# Editing a minibinder against a Bacteroidota thioredoxin family protein

The target, a thioredoxin family protein from a Bacteroidota bacterium: MKKGIIILLWIVLMPANSCRTGDPNDAGIFVADADYIQIVLFHLEQRCESCNAVENETLWLLEEEYSEEVLSGELRFIPLNFQTESGKKAARLLRASGQTLFVVKGDSIEDLTSPAFMYASTHPDYYQEALRTVLDKYLE

The starting binder, 85 residues long: SEEEAEEAKMKKIRKLLRKIRRKANEEVKEARGHPAVRKFKQMLIAAFMEEAKKMPVEELEEAAKKFLKKLIKKTKKFLKKVKAQ

The site was a mostly helical, strongly acidic surface. The target's Glu57, Glu63, Glu64, Glu65, Glu68, Glu69 and Asp136 supplied much of the charge, with Trp60, Tyr66, Ser67, Arg132 and Leu139 among them. The binder faced it with two helices and the connecting loop, all bearing basic side chains.

Every structure and outcome here was computed, and none was measured. Each candidate was made by editing the working design, the best binder so far, and was compared with it.

## Arg22Met

Arg22, in the binder's first helix, formed salt bridges with the target's Glu65 and Asp136, hydrogen-bonded to Tyr66, and packed against Glu65 and the like-charged Arg132. My read on Arg22Met was a probable loss in affinity, so the working design stayed unchanged. The variant could not be placed reliably. Methionine probably offered too little to replace those polar bonds.

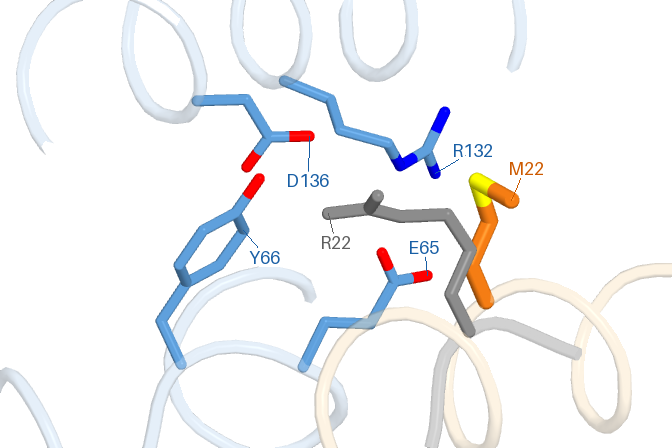
Arg22Met near target Glu65, Tyr66, Arg132 and Asp136, with the old side chain gray, the new one orange and target residues blue. Here and below, any dashes link polar atoms that lie close in one sampled model; only those that persist from model to model count as bonds in the text.

## Arg38Gln/Gln42Leu

In the binder's second helix, Arg38 lay against target Trp60 and paired with Glu63 and Glu64, while Gln42 only grazed those glutamates. The Arg38Gln/Gln42Leu variant was one to drop, predicted to bind far worse. Its position on the target was uncertain. Losing the salt bridges or putting leucine beside carboxylates could have hurt, but the effects could not be separated.

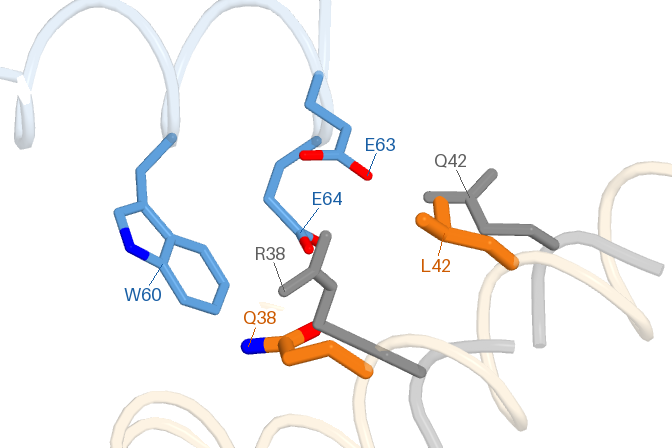
Arg38Gln/Gln42Leu near target Trp60, Glu63 and Glu64.

## Gln42Met

This edit changed only the binder's Gln42, at the fringe of target Glu63 and Glu64. If Gln42Met were made, the prediction ran, binding would be compromised, and it was set aside. No trustworthy pose emerged. A polar residue may suit this acidic edge, though such slight contacts hardly explained the result.

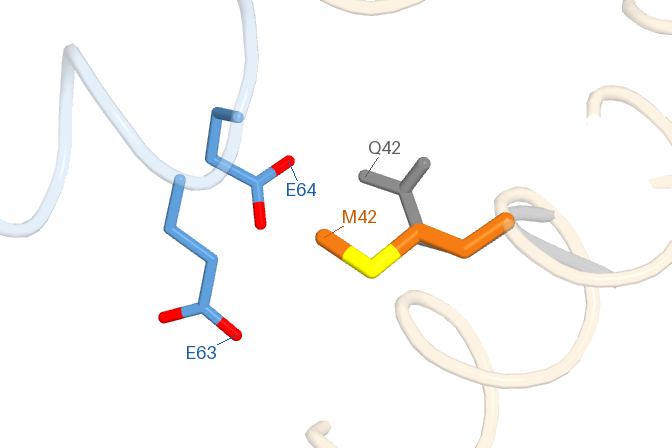
Gln42Met laid onto the earlier design's pose, near target Glu63 and Glu64.

## Arg18Lys

The binder's Arg18, in the first helix, bridged target Glu69 and Asp136 while packing against Tyr66, Glu69 and Leu139. Where Arg18Lys was made, predicted affinity slipped, and the arginine stayed. The binding arrangement was left in doubt. Lysine kept the charge, but its shorter reach and small tip may have been unable to span both acids as arginine's broad guanidinium group did.

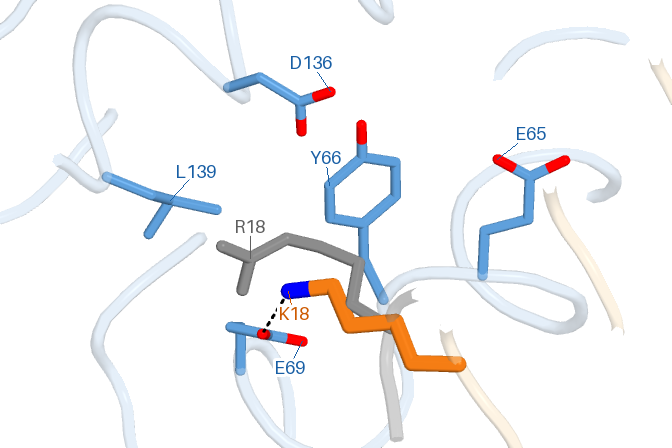
Arg18Lys near target Tyr66, Glu69, Asp136 and Leu139.

## Arg21Lys

A turn further along, the binder's Arg21 rested on target Glu64 and Glu65, hydrogen-bonded to Ser67 and formed a salt bridge with Glu68. Modeling suggested that, upon Arg21Lys, the binder gained affinity, and this became the working design.

Lysine kept the packing and the Ser67 bond but lost the salt bridge, and the binder's Leu17 also parted from target Glu68. Those losses did not explain a gain, though a slimmer cation may have fitted more comfortably.

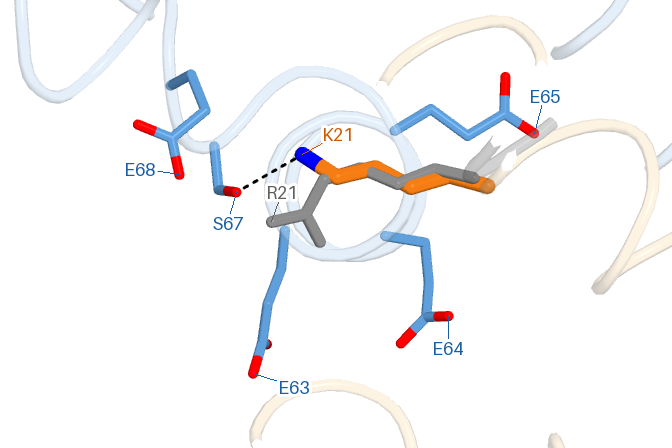
Arg21Lys near target Glu64, Glu65, Ser67 and Glu68.

## Lys21Glu

This candidate reversed the charge of the binder's new Lys21, which lay against target Glu64 and Glu65 and bonded to Ser67. As for Lys21Glu, the binder ended up binding far worse in the prediction, so lysine remained. There was no dependable pose to inspect, but a carboxylate among the target's glutamates was probably repelled.

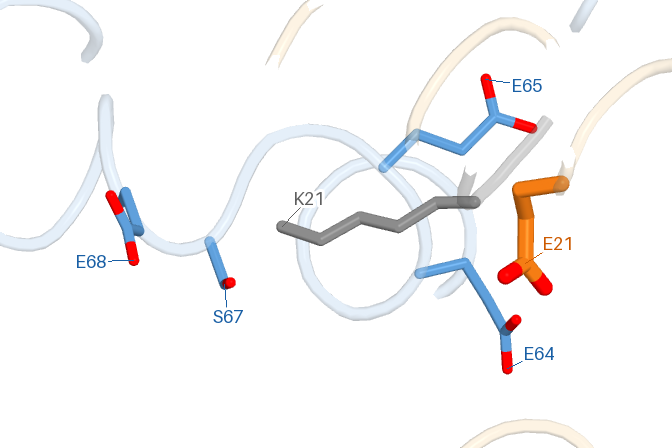
Lys21Glu near target Glu64, Glu65, Ser67 and Glu68.

## Met49Lys

Met49, in the binder's second helix, packed against target Glu68. My read on Met49Lys was a probable gain in affinity, and it joined Arg21Lys in the working design.

Lysine preserved the packing and added a salt bridge to Glu68, plausibly because it carries a charge at the end of a similarly flexible chain. That apparently outweighed the binder's Arg18 losing its packing against target Glu69 and Leu139.

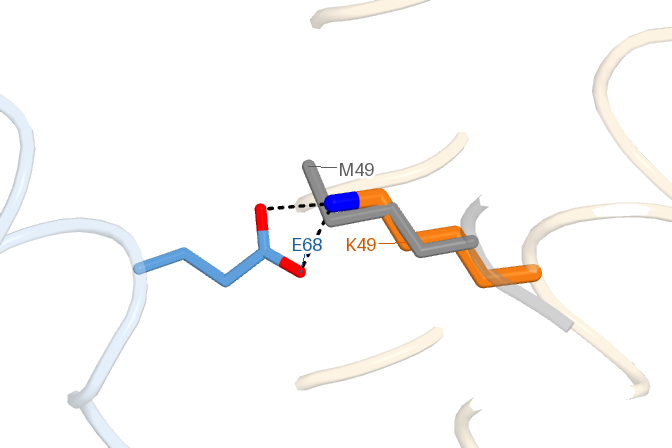
Met49Lys beside target Glu68.

## Arg22His/Arg38Tyr

The binder's Arg22 still paired with target Glu65 and Asp136, bonded to Tyr66 and sat close to Arg132, while its Arg38 bridged Glu63 and Glu64. The Arg22His/Arg38Tyr variant was a keeper, predicted to bind better, and both edits entered the working design.

His22 packed against target Glu65 and Arg132 and hydrogen-bonded to the latter. Tyr38 lay against target Glu63 and Glu64, with a hydrogen bond to Glu63. The binder's Arg18 also recovered its lost packing. A mostly neutral histidine may have relieved repulsion from Arg132, and tyrosine offered both a broad ring and a hydrogen-bond donor, but neither edit could be credited alone.

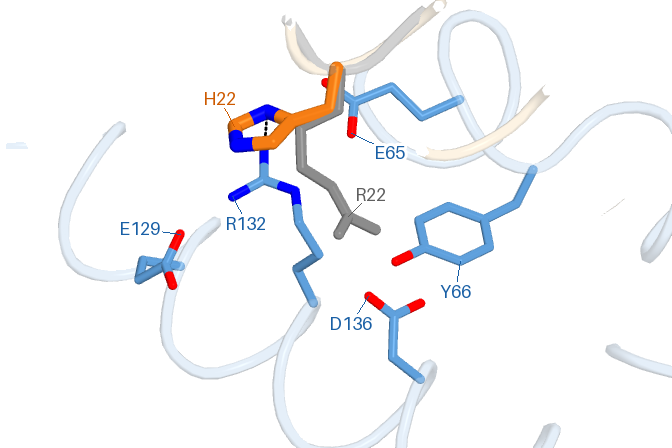
Arg22His near target Glu65, Tyr66, Arg132 and Asp136.

## Arg18Tyr

The binder's Arg18 once again touched target Tyr66 and Leu139 while bridging Glu69 and Asp136. If Arg18Tyr were made, binding would probably be severely compromised, so it was rejected. The variant found no convincing placement. A rigid, neutral ring presumably could not stand in for a cation between two acids.

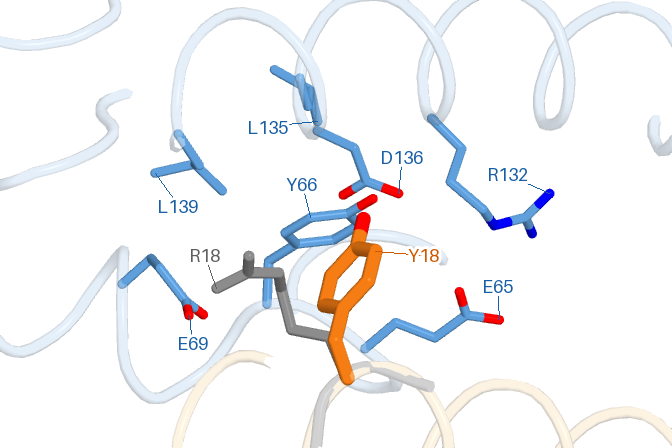
Arg18Tyr laid onto the earlier design's pose, near target Tyr66, Glu69, Asp136 and Leu139.

## Asn25Val/Arg32Trp

Asn25, in the binder's first helix, hydrogen-bonded to target Glu65, and Arg32, in its loop, formed a salt bridge with Glu57. Both leaned on the target's Trp60. Where Asn25Val/Arg32Trp was made, predicted affinity fell steeply, and neither edit was kept.

The binder shifted, leaving Val25 against target Glu65 and Trp32 just brushing Glu64. Its His22 traded target Arg132 for Tyr66 as a hydrogen-bond partner, and its Leu17 returned to target Glu68. Giving up both edited positions' polar bonds and Trp60 contacts probably unsettled the interface, with each edit's share unknown.

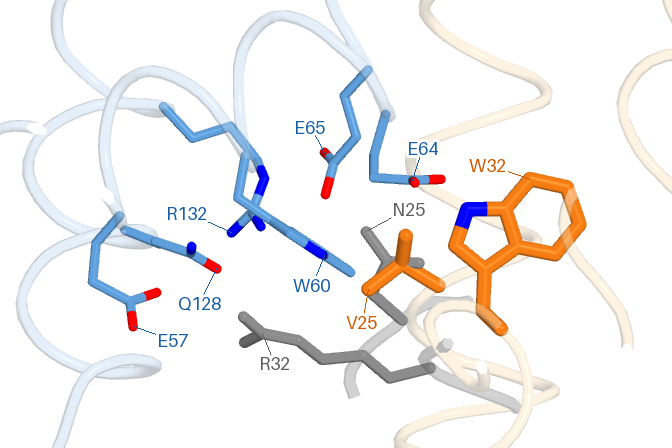
Asn25Val/Arg32Trp near target Glu57, Trp60, Glu64 and Glu65.

## His22Lys/Arg32Glu

The binder's His22 sat against target Glu65 and bonded to Arg132, while its Arg32 engaged Glu57 and Trp60. Modeling suggested that, upon His22Lys/Arg32Glu, the binder lost a great deal of affinity, and the pair was discarded. The pose was unreliable. Either edit could have introduced repulsion, with lysine facing the target's Arg132 and glutamate facing its Glu57.

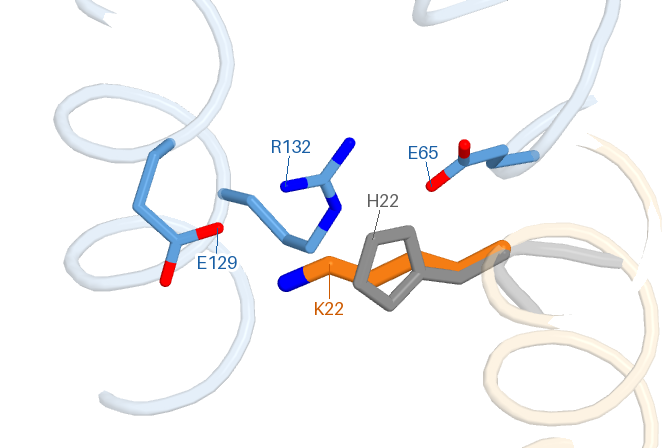
His22Lys laid onto the earlier design's pose, near target Glu65, Glu129 and Arg132.

## Lys21Met

In the working design, Lys21 packed against target Glu65 and hydrogen-bonded to Ser67. As for Lys21Met, the binder was predicted to end up binding far worse, and lysine stayed. The variant docked differently, with Met21 against target Glu63. Since methionine is close to lysine in size, the charged, hydrogen-bonding tip seemed to be what mattered.

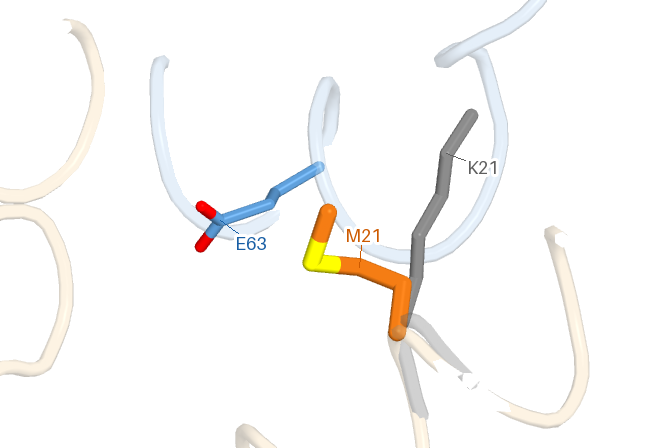
Lys21Met near target Glu63, with the old binder laid onto the new pose.

## Arg18Lys on the updated working design

The binder now carried four edits, but Arg18 held its original contacts with target Tyr66, Glu69, Asp136 and Leu139. My read on Arg18Lys this time was a large predicted loss in affinity, and it was again left out. As before, the pose was in doubt. Positive charge alone appeared insufficient here in either background.

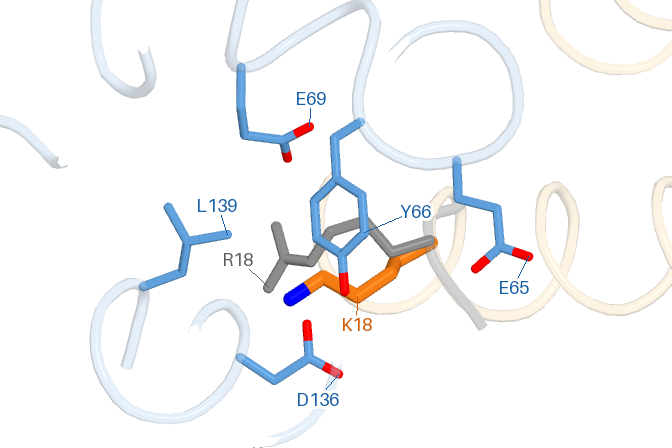
Arg18Lys laid onto the earlier design's pose, near target Tyr66, Glu69, Asp136 and Leu139.

## His22Tyr

This edit enlarged the ring of the binder's His22, which packed against target Glu65 and Arg132 and hydrogen-bonded to Arg132. The His22Tyr variant was one to drop, with far weaker predicted binding.

Tyrosine retained the packing but not the hydrogen bond, and the binder's Asn25 switched its own bond from target Glu65 to Glu64. Histidine's compact ring probably placed an acceptor where tyrosine could not.

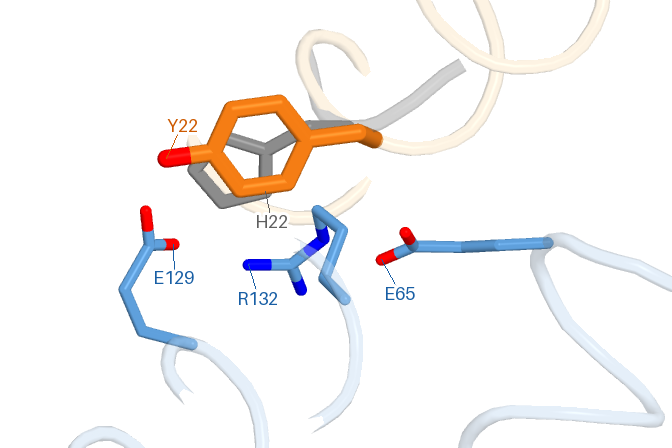
His22Tyr near target Glu65, Glu129 and Arg132.

## Arg18Ala

This candidate trimmed the binder's Arg18, the link between target Glu69 and Asp136, to a methyl group. If Arg18Ala were made, predicted binding would suffer badly, so it was not adopted. The binder took up another pose, with Ala18 scarcely reaching target Leu71. That suggested the arginine helped fix the orientation of the whole binder.

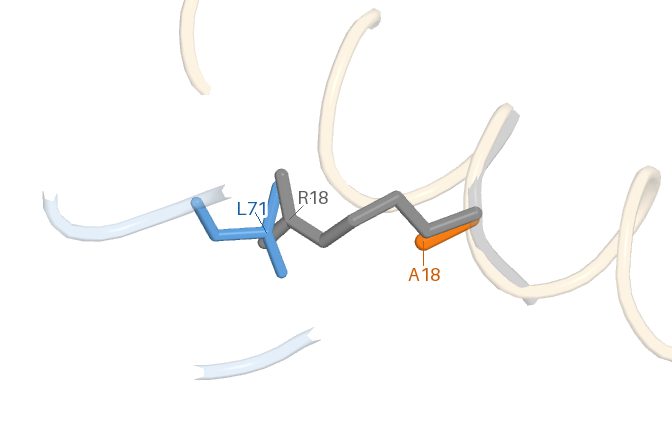
Arg18Ala near target Leu71, with the old binder laid onto the new pose.

## Arg32Phe

Here the binder's Arg32, which paired with target Glu57 and rested on Trp60, was changed alone. Where Arg32Phe was made, computed affinity dropped sharply, and the arginine was retained.

Phenylalanine packed against target Trp60 and Glu64, and the backbone of the binder's Gly33 gained a hydrogen bond to Glu64. However, the salt bridge was gone and the binder's Asn25 lost touch with Trp60. Aromatic packing apparently could not make up the difference.

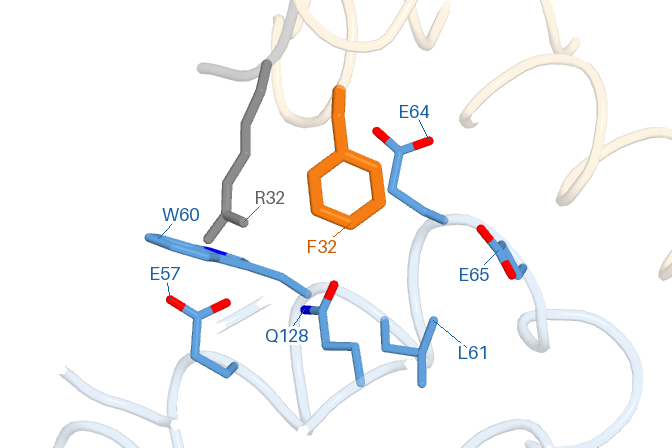
Arg32Phe near target Glu57, Trp60 and Glu64.

## Arg18Val

A short, branched side chain replaced the binder's Arg18 where it met target Tyr66, Glu69, Asp136 and Leu139. Modeling suggested that, upon Arg18Val, the binder lost much of its affinity, and the working design stood. The pose changed, putting Val18 against target Ser67 and Leu71. Like alanine, valine presumably lacked the reach and charge to hold the original site.

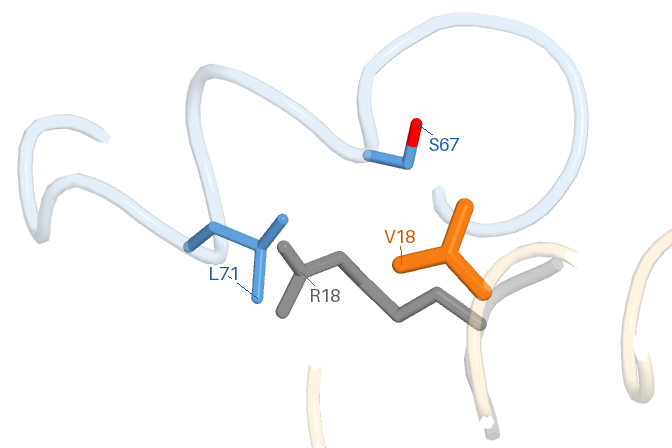
Arg18Val near target Ser67 and Leu71, with the old binder laid onto the new pose.

## Arg32Ile

This edit put an aliphatic side chain in place of the binder's Arg32, beside target Glu57 and Trp60. As for Arg32Ile, the modeled binder ended up binding far worse, and the edit was not kept.

Isoleucine still touched Trp60 but could not pair with Glu57. The binder's Asn25 left target Trp60 and moved its hydrogen bond from Glu65 to Glu64. As with phenylalanine, the loss seemed to involve both the salt bridge and the seating of Asn25.

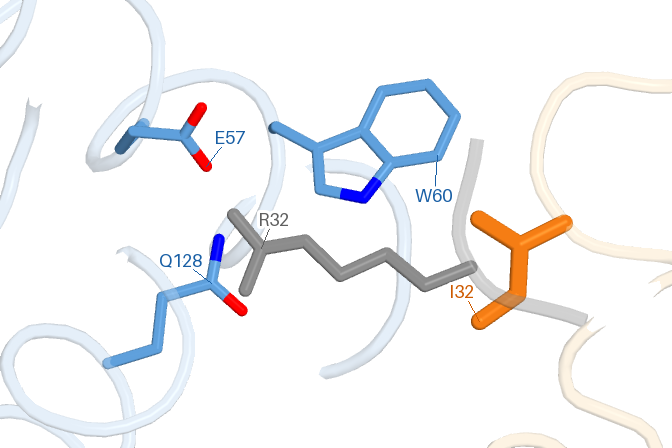
Arg32Ile near target Glu57, Trp60 and Gln128.

## The resulting design

The best design overall carried Arg21Lys/Arg22His/Arg38Tyr/Met49Lys. It was predicted to bind far better than the starting binder, with a confidently modeled interface.

Its sequence: SEEEAEEAKMKKIRKLLRKIKHKANEEVKEARGHPAVYKFKQMLIAAFKEEAKKMPVEELEEAAKKFLKKLIKKTKKFLKKVKAQ

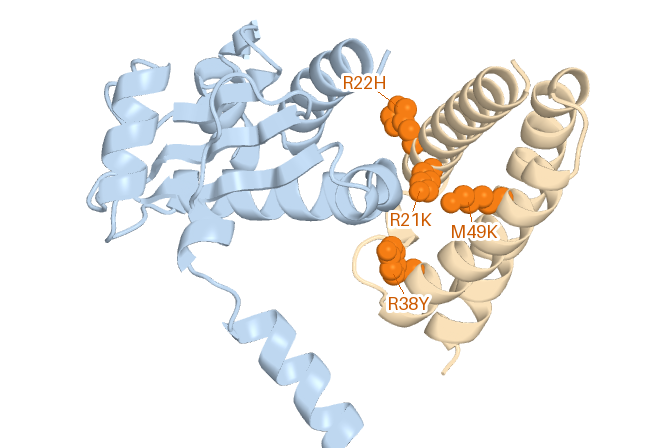
The whole final complex, with the target pale blue, the binder pale orange and side chains that differ from the start as orange spheres.

## What this target wants from a binder

The predictions favored arginine at two binder positions: 18, spanning target Glu69 and Asp136 beside Tyr66 and Leu139, and 32, joining Glu57 and Trp60. They favored lysine at binder positions 21, bonded to target Ser67, and 49, paired with Glu68. The binder's Lys41 also paired with target Glu64, though it was never varied.

Neutral polar side chains had a place too. The predictions favored the binder's His22, bonded to target Arg132, together with Tyr38, bonded to target Glu63. The binder's Asn25 linked target Trp60 and Glu65, but was never edited alone.

The predictions argued against trading polar contacts for purely hydrophobic ones, placing acids opposite the target's glutamates, and enlarging His22 to tyrosine. They also cautioned against treating arginine and lysine as interchangeable, since the same swap improved predicted binding at position 21 and weakened it at position 18.